The target was a helix-turn-helix transcriptional regulator from Blautia.

Target sequence: MLSNPEFEYRGTVYPSLKVCCEELGINKSSVINRLYMLRKKTQPEANNDKILISVKEACELTGLSEKTMRSLMNENCFMVRIGRRTLIDKKKFQNWIDWQS

Starting minibinder: SARMRMNVRIVLALSKEMGLGEGPRNDLAFKFMEVAKENPGLSLEEAFGLALRQFLREIGMTSESDINDVVEDYLEELPKVRARVEAQQ

Predicted starting complex, target first:
């Protein structure tokens, strides 16, 4: 009787994510990857060339709160202090992520 | 902590096995860390499930039944992935 909310993917509306995946012959993570990339397209591209990024920028890139990001910085070696500013070494941060896989 | 590092390794391995690209799985892993730190009494399954739900909502998934379906798929595979990753110690 009750239907699931509609699911729109690449301009086509489906009754659900499950139906979308079944009709296209793709797994759910393929749809998730696409949605993620579309979300990233709407973000300003502000820090591709930086070697240091702010806590706010790191939070924007990861979706984490400032509280959580600062906790990670205290537990790990990717924090850099320059004067009164606390920044993140982007390369060390990426290396830390890579170490977790 | 060593437990957090192990749990993050499990989350990343699971995400990779399920087919997430590098960007999405890194962001999910950081969401997992946030949820786990804010909710220290939760099991790995509980913290990961909450993090995955938040991640899916943030990328635009609005149907709770769709979100439930994804979370169920990932959690079904989690014990096998956990056992494999822990055996690598």
């Amino acid at each position: 009787m009750l239907s699931n909310p509609e699911f729109e993917y690449r301009g086509t509306v489906y009754p659900s994510l499950k139906v979308c995946c079944e009709e296209l012959g793709i797994n759910k993570s393929s749809v998730i990857n696409r949605l993620y990339m579309l979300r990233k397209k709407t973000q300003p591209e502000a820090n591709n060339d930086k070697i240091l990024i702010s806590v706010k920028e790191a939070c924007e890139l990861t979706g984490l709160s400032e509280k959580t990001m600062r906790s990670l910085m205290n537990e790990n070696c990717f924090m850099v202090r320059i004067g009164r500013r606390t920044l993140i070494d982007k390369k060390k941060f990426q290396n830390w992520i890579d170490w977790q896989s | 902590s060593a437990r957090m590092r192990m749990n993050v390794r499990i989350v990343l391995a699971l995400s990779k096995e399920m087919g997430l690209g590098e960007g999405p799985r890194n962001d999910l892993a950081f969401k997992f860390m946030e949820v786990a730190k804010e909710n220290p009494g939760l099991s790995l399954e509980e913290a990961f499930g909450l993090a995955l739900r938040q991640f899916l909502r943030e990328i635009g998934m609005t149907s709770e039944s769709d979100i439930n379906d994804v979370v169920e798929d990932y959690l079904e595979e989690l014990p096998k992935v956990r056992a494999r990753v822990e055996a690598q110690q």

All structures and binding effects described here were computed, and none was measured.

## Variant 1: L12A+L56Y

In the starting design, which served as the first reference, binder L12 in helix 1 had no lasting target contact, and L56 in helix 3 rested against target I32. The swaps reduced predicted binding. Y56 still met I32, but binder L20, M61 and V70 lost their packing against target S29, L17 and I32, respectively. The bulkier ring may have disturbed its neighbours, although L12A could have contributed.

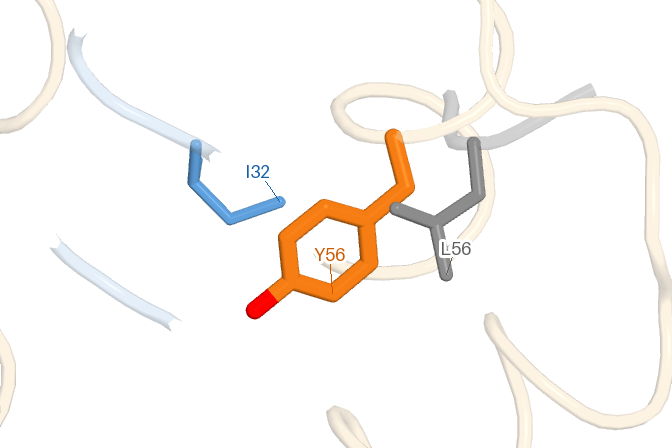
L56Y beside target I32, with the old side chain in gray, the new one in orange and the target in blue. Throughout, dashed lines are the polar contacts of just the one model drawn; only those that persist from model to model count as bonds in the text.

## Variant 2: R5Y+D27T+D73S+Y74S

Binder R5 grazed target W99 and Q100, while D27 in helix 2 hydrogen-bonded to target Y36 and paired with K40. In helix 4, D73 formed a salt bridge with target K28, and Y74 hydrogen-bonded to target S29. This set was predicted to weaken binding greatly. No reliable bound arrangement emerged, plausibly because polar anchors on separate helices were removed together.

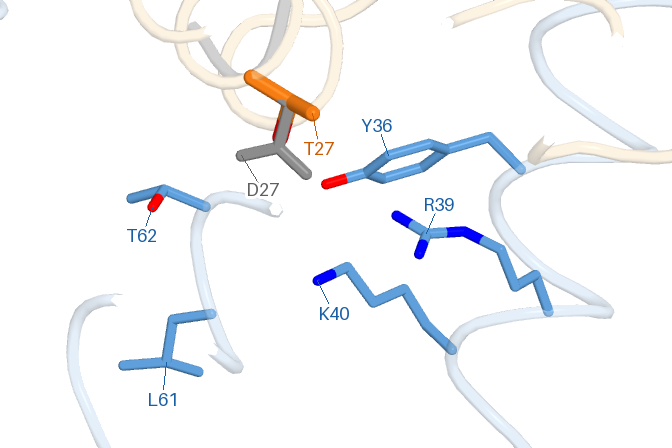
D27T overlaid on the reference pose, near target Y36, R39 and K40.

## Variant 3: K37R+D66Q

Binder K37 in helix 2 had no regular partner, whereas D66 in helix 4 lay against target L17 and hydrogen-bonded to its backbone. The pair was predicted to be deleterious, and the binder could not be placed with confidence. A short, charged aspartate may accept a backbone hydrogen bond here better than a longer, neutral glutamine, but D66Q was not tested alone.

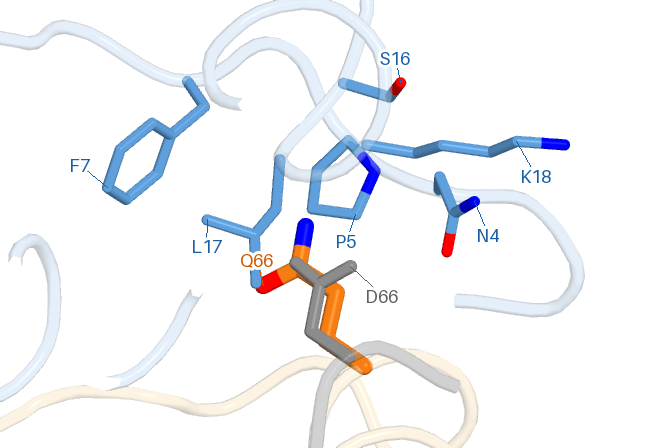
D66Q with target S16, L17 and K18.

## Variant 4: R5A+E22Q+K37Q+Y74G

Of these binder residues, only Y74 had a firm contact, its hydrogen bond to target S29; R5 merely brushed target W99 and Q100. Predicted binding was sharply reduced, leaving no trustworthy pose. Glycine removed the hydroxyl of Y74 and may also have loosened helix 4. As in variant 2, however, R5 changed alongside Y74, so the cause remained uncertain.

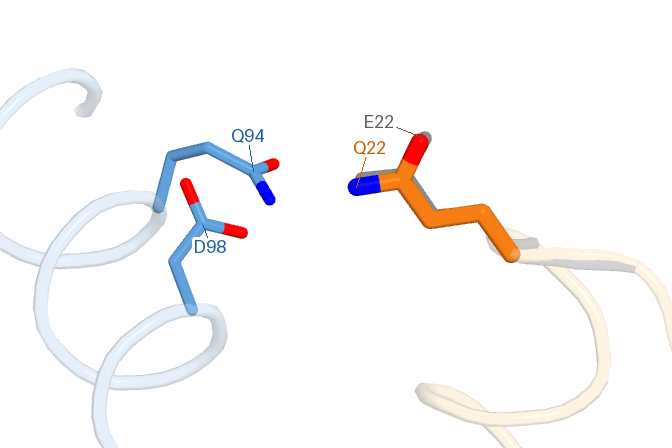
E22Q superimposed on the reference pose, with target Q94 and D98.

## Variant 5: G21E+G23E+F30Y+E38A

Binder G21, in a loop, and G23, early in helix 2, made backbone hydrogen bonds to target N33 and Y36, respectively. Further along that helix, F30 leaned on target W96, and E38 had no stable contact. Predicted binding improved, and this variant became the reference.

E21 kept the backbone bond and added packing against N33. E23 hydrogen-bonded to Y36 and took over the salt bridge to target K40 from binder D27. Y30 settled against target C77, K92 and N95 and hydrogen-bonded to N95, which a phenylalanine side chain cannot do. A38 stayed out of contact. The added polar interactions probably helped, though no single swap could be credited.

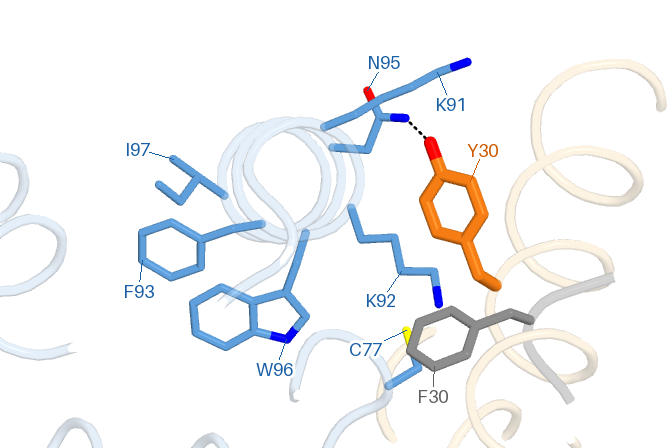
F30Y among target C77, K92, N95 and W96.

## Variant 6: E22R+I59V

In the new reference, binder E22 in helix 2 formed a salt bridge with target R81, and I59 in helix 3 sat against target I32, L35 and Y36. The swaps were predicted to be about neutral and were not kept. R22 found no partner, while the smaller V59 retained L35 and Y36 but missed I32. The R81 salt bridge therefore appeared dispensable.

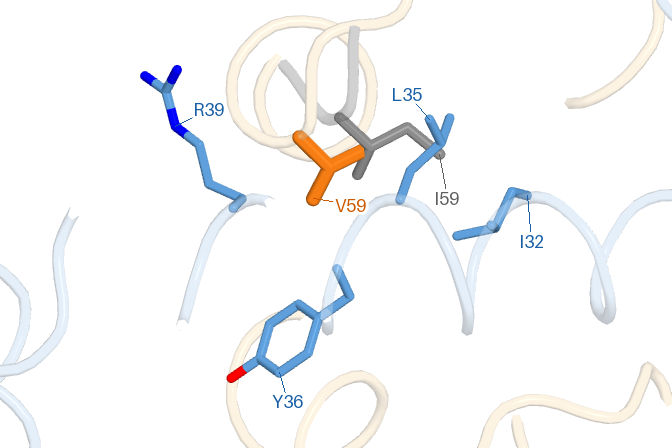
I59V facing target I32, L35, Y36 and R39.

## Variant 7: L20V+E22G+F55M+D73Q

Binder loop residue L20 touched target S29 and I32, and F55 in helix 3 lay against target Y36. E22 and D73 paired with target R81 and K28. The combination was predicted to destabilize the complex severely, and its geometry could not be resolved. Since losing the R81 bridge had been tolerated, altered hydrophobic packing, the missing charge at 73 or a helix-loosening glycine seemed likelier causes.

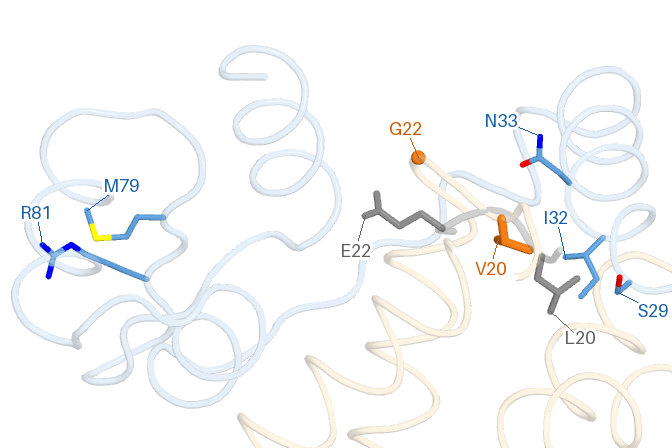
L20V+E22G near target S29, I32, N33 and R81.

## Variant 8: L20K+F55M

These swaps again replaced binder L20, which lay on target S29 and I32, and F55, which contacted target Y36. They were predicted to weaken binding. The binder moved, leaving K20 without a partner and putting M55 against target Y9 and L24. The backbone bonds from binder M18 and E21 to target S29 and N33 disappeared. Leucine and phenylalanine may have supplied the nonpolar fit that held this region in register.

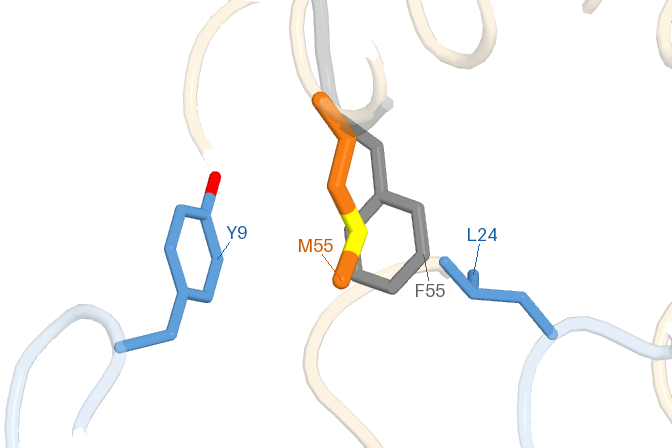
F55M with target Y9 and L24, the reference binder overlaid on the variant's pose.

## Variant 9: S1K+D27N

Binder S1 shared a backbone hydrogen bond with target W99. D27 hydrogen-bonded to target Y36 and, in this reference, paired with target K92. Predicted binding was reduced. In a shifted pose, K1 made no lasting contact, and N27 still touched Y36 but had neither polar interaction. Asparagine is close to aspartate in size, which suggested that charge mattered at 27, although S1K may have shared the responsibility.

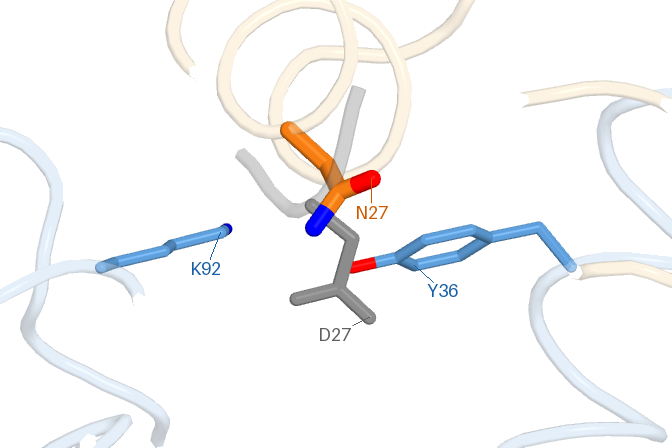
D27N with target Y36 and K92.

## Variant 10: E21D+E23G+Y30H+M61G

Binder E21 contacted target N33, E23 engaged target Y36 and K40, Y30 hydrogen-bonded to target N95, and loop residue M61 rested on target L17. Predicted binding was essentially unchanged, so the reference stayed. D21 added a side-chain hydrogen bond to N33 and H30 preserved the bond to N95, while both glycines only skimmed the target. Either E23 and M61 contributed little, or gains such as the new N33 bond offset their loss.

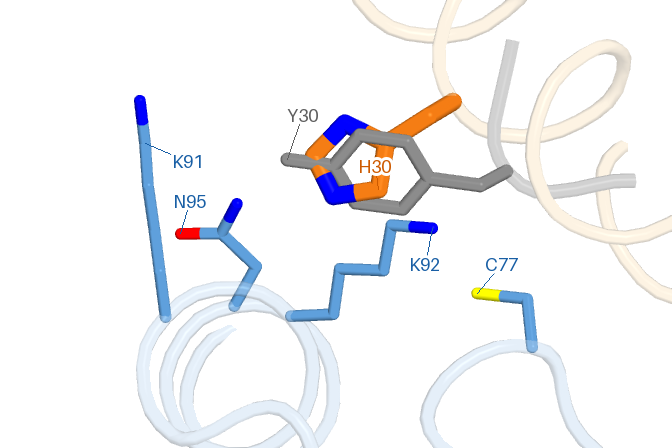
Y30H beside target C77, K92 and N95.

## Variant 11: M18V+N26F

Binder M18 in helix 1 bonded to target S29 through its backbone. N26 in helix 2 touched target C77 and hydrogen-bonded to the backbone of target M79. The predicted effect was roughly neutral, and neither swap was carried forward. V18 kept the S29 bond, which needs no particular side chain. The binder repositioned, with F26 against target L61, K90 and Q94, and the new packing may have compensated for lost salt bridges to target R81 and K92.

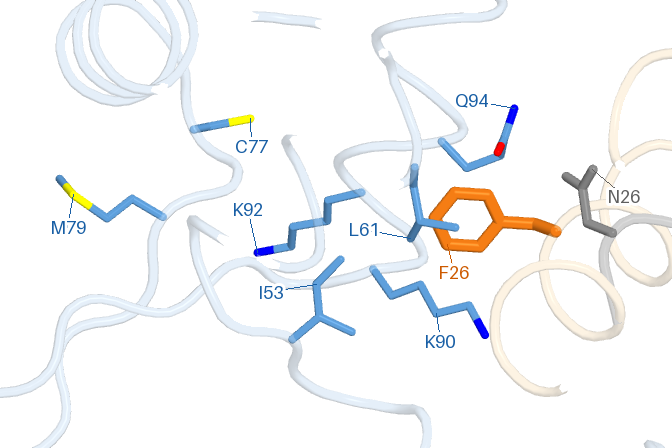
N26F with target L61, C77, M79, K90 and Q94.

## Variant 12: V8M+E77V

Neither binder V8 in helix 1 nor E77 in helix 4 consistently reached the target. Replacing them was predicted to stabilize the complex, and both swaps entered the reference. M8 packed against target N76, C77 and W96, and binder S1, R5 and R9 gained contacts with target Q100, W96 and E75, respectively. V77 remained unengaged. The longer, flexible methionine plausibly helped seat helix 1, though an indirect effect of E77V could not be excluded.

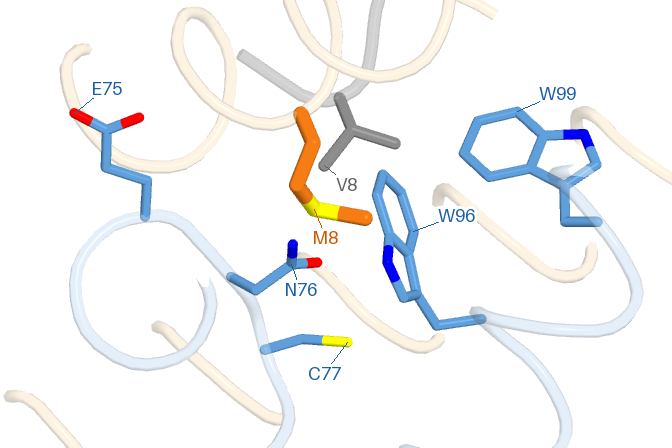
V8M near target N76, C77 and W96.

## Variant 13: E21V+K37R

Binder E21 lay against target N33 and bonded to it through the backbone. K37 by now hydrogen-bonded to target N95 and rested on W99. The swaps were predicted to be deleterious. V21 kept the N33 contacts, but R37 lost its partners, and a change of pose cost helix 1 its packing on target W96 and W99. Arginine's broad guanidinium group may fit poorly here, or branched valine may have strained the loop.

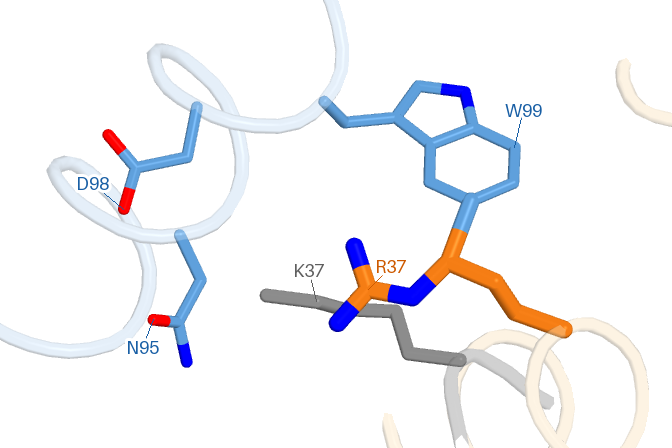
K37R alongside target N95, D98 and W99.

## Variant 14: E21K+Y30M

Binder E21 touched target N33, while Y30 sat among target C77, K92 and N95 and hydrogen-bonded to the last of these. This pair reduced predicted binding. K21 held on to N33, but M30 had no persistent contact, and the binder shifted, again losing helix 1 contacts. Methionine offers neither a ring nor a good hydrogen-bonding group, which may explain the loss, although the charge reversal at 21 could also have mattered.

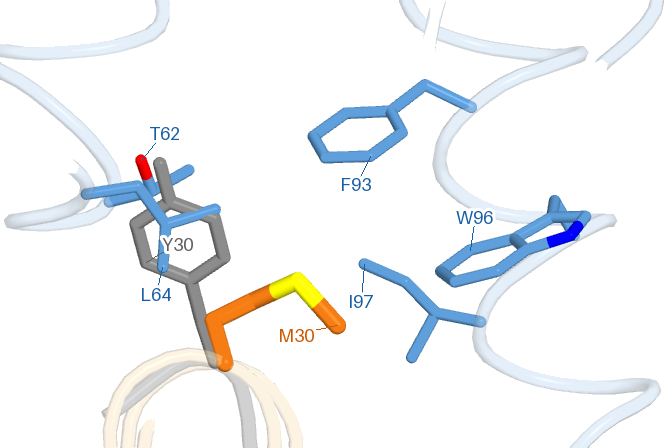
Y30M with target F93, W96 and I97, the reference binder superimposed on the variant's pose.

## Variant 15: L12I+L78M

Binder L12 in helix 1 now lay against target E75 and N76, whereas L78 in helix 4 had no regular contact. The swaps were predicted to strengthen binding and were adopted into the reference. I12 kept the same partners, and M78 gained none. Elsewhere, binder A29 met target C77 as M8 left it, and R5 moved from target W96 to L72. These small rearrangements did not clearly explain the gain.

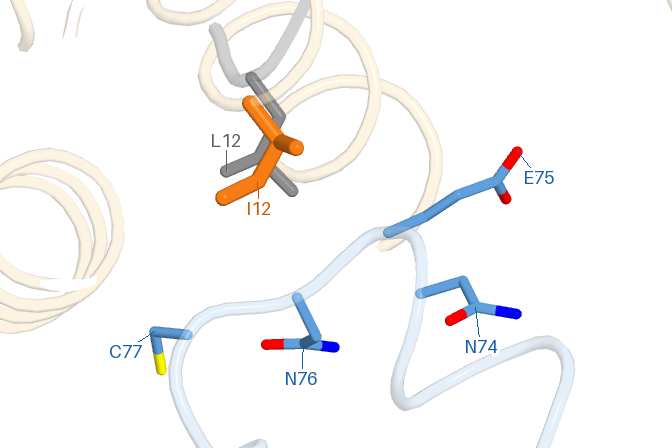
L12I next to target E75 and N76.

## Variant 16: A29E+Y30F+L56A+D73S

In helix 2, binder A29 and Y30 both contacted target C77, and Y30 also hydrogen-bonded to target N95. L56 covered target I32, and D73 paired with target K28. Predicted binding was greatly reduced.

E29 hardly reached C77, F30 packed without the N95 bond, and A56 lost I32. S73 hydrogen-bonded to K28 while binder D69 took over the salt bridge, and helix 1 lost packing against target N76. Several losses probably added up, perhaps worsened by placing a charge where a small alanine had fitted.

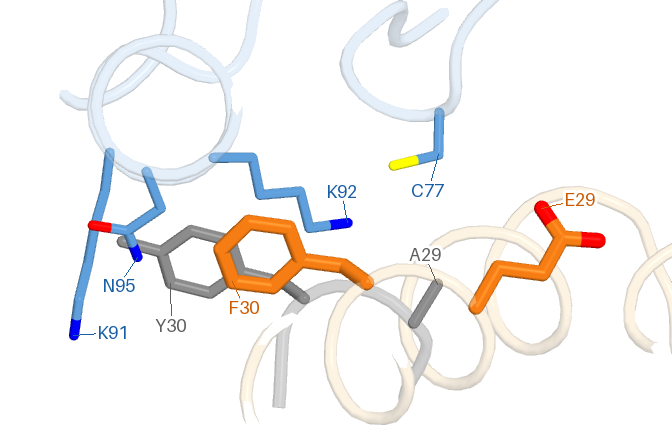
A29E+Y30F near target C77, K91, K92 and N95.

## Variant 17: M4I+I12R+E22M+D69R

In helix 1, binder M4 rested on target W99, and I12 on target E75 and N76. E22 paired with target R81, and D69 in helix 4 lay just within reach of target K18 and K28. The set was predicted to be strongly deleterious. With no dependable pose, the new contacts were unknown. R69 may have been repelled by the target lysines, and the helix 1 swaps may have spoiled packing.

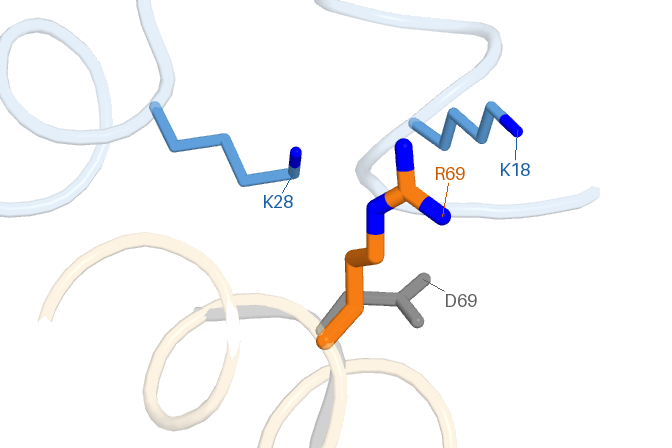
D69R overlaid on the reference pose, with target K18 and K28.

## Variant 18: E34L+I59M

Binder E34 in helix 2 only brushed target N95, while I59 in helix 3 contacted target I32, L35, Y36 and R39. The pair was predicted to be beneficial and became the reference. L34 remained marginal, and M59 kept L35, Y36 and R39 but gave up I32. No new contact accounted for the improvement. Unbranched methionine may have fitted this surface more comfortably, or leucine may have steadied helix 2.

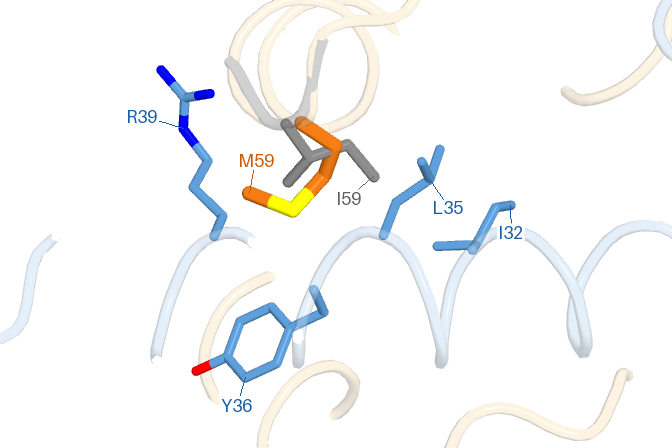
I59M with target I32, L35, Y36 and R39.

## Variant 19: E22K+D27K

Binder E22 and D27 formed salt bridges with target R81 and K92, and D27 also hydrogen-bonded to target Y36. Reversing both charges was predicted to destabilize the complex severely. The binder moved, K22 landed on target D98, and K27 scarcely met Y36. Repulsion from the target's basic residues was a likely cause. Because a positive residue at 22 had been tolerated in variant 6, D27K was the stronger suspect.

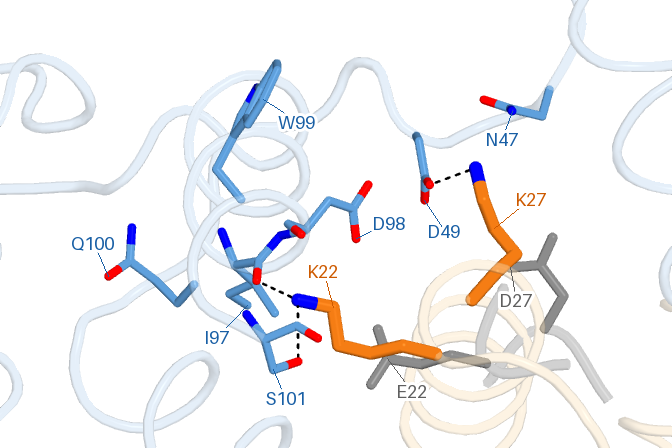
E22K+D27K with target D98, W99 and Q100.

## What the predictions favored

The best design was variant 18, whose predicted binding was greatly improved over the start. It carried V8M+L12I+G21E+G23E+F30Y+E34L+E38A+I59M+E77V+L78M.

Final sequence: SARMRMNMRIVIALSKEMGLEEEPRNDLAYKFMLVAKANPGLSLEEAFGLALRQFLREMGMTSESDINDVVEDYLEVMPKVRARVEAQQ

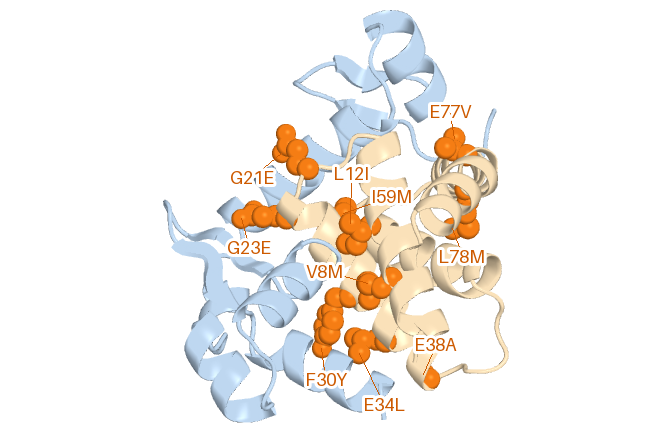
The final complex, with the target in pale blue, the binder in pale orange and side chains that differ from the start as orange spheres.

The predictions favored nonpolar packing on the target helix bearing I32, L35 and Y36, supplied by binder L20, F55, L56 and M59. Position 59 accepted several hydrophobic side chains, whereas variants that replaced 20, 55 or 56 all had weaker predicted binding. Backbone hydrogen bonds from binder 18, 19 and 21 to target S29 and N33 bordered this patch, and designs with an acidic residue at 21 fared better than those with valine or lysine.

The preferred polar anchors were binder D27 for target Y36 and K92, D66 for the backbone of target L17, D73 for target K28, and Y74 for target S29. At binder position 30, the models favored a ring able to hydrogen-bond to target N95, with tyrosine retained and histidine tolerated. Nearby, they favored a small residue at 29, lysine at 37, and medium-sized hydrophobic residues at 4, 8 and 12 against target W99 and N76.

The changes to avoid were removing or reversing the charge at binder 27, stripping the polar anchors from helix 4, markedly resizing 56 and, less certainly, placing a positive charge at 69. Every variant combined swaps, so each of these preferences remained an inference from predicted binding.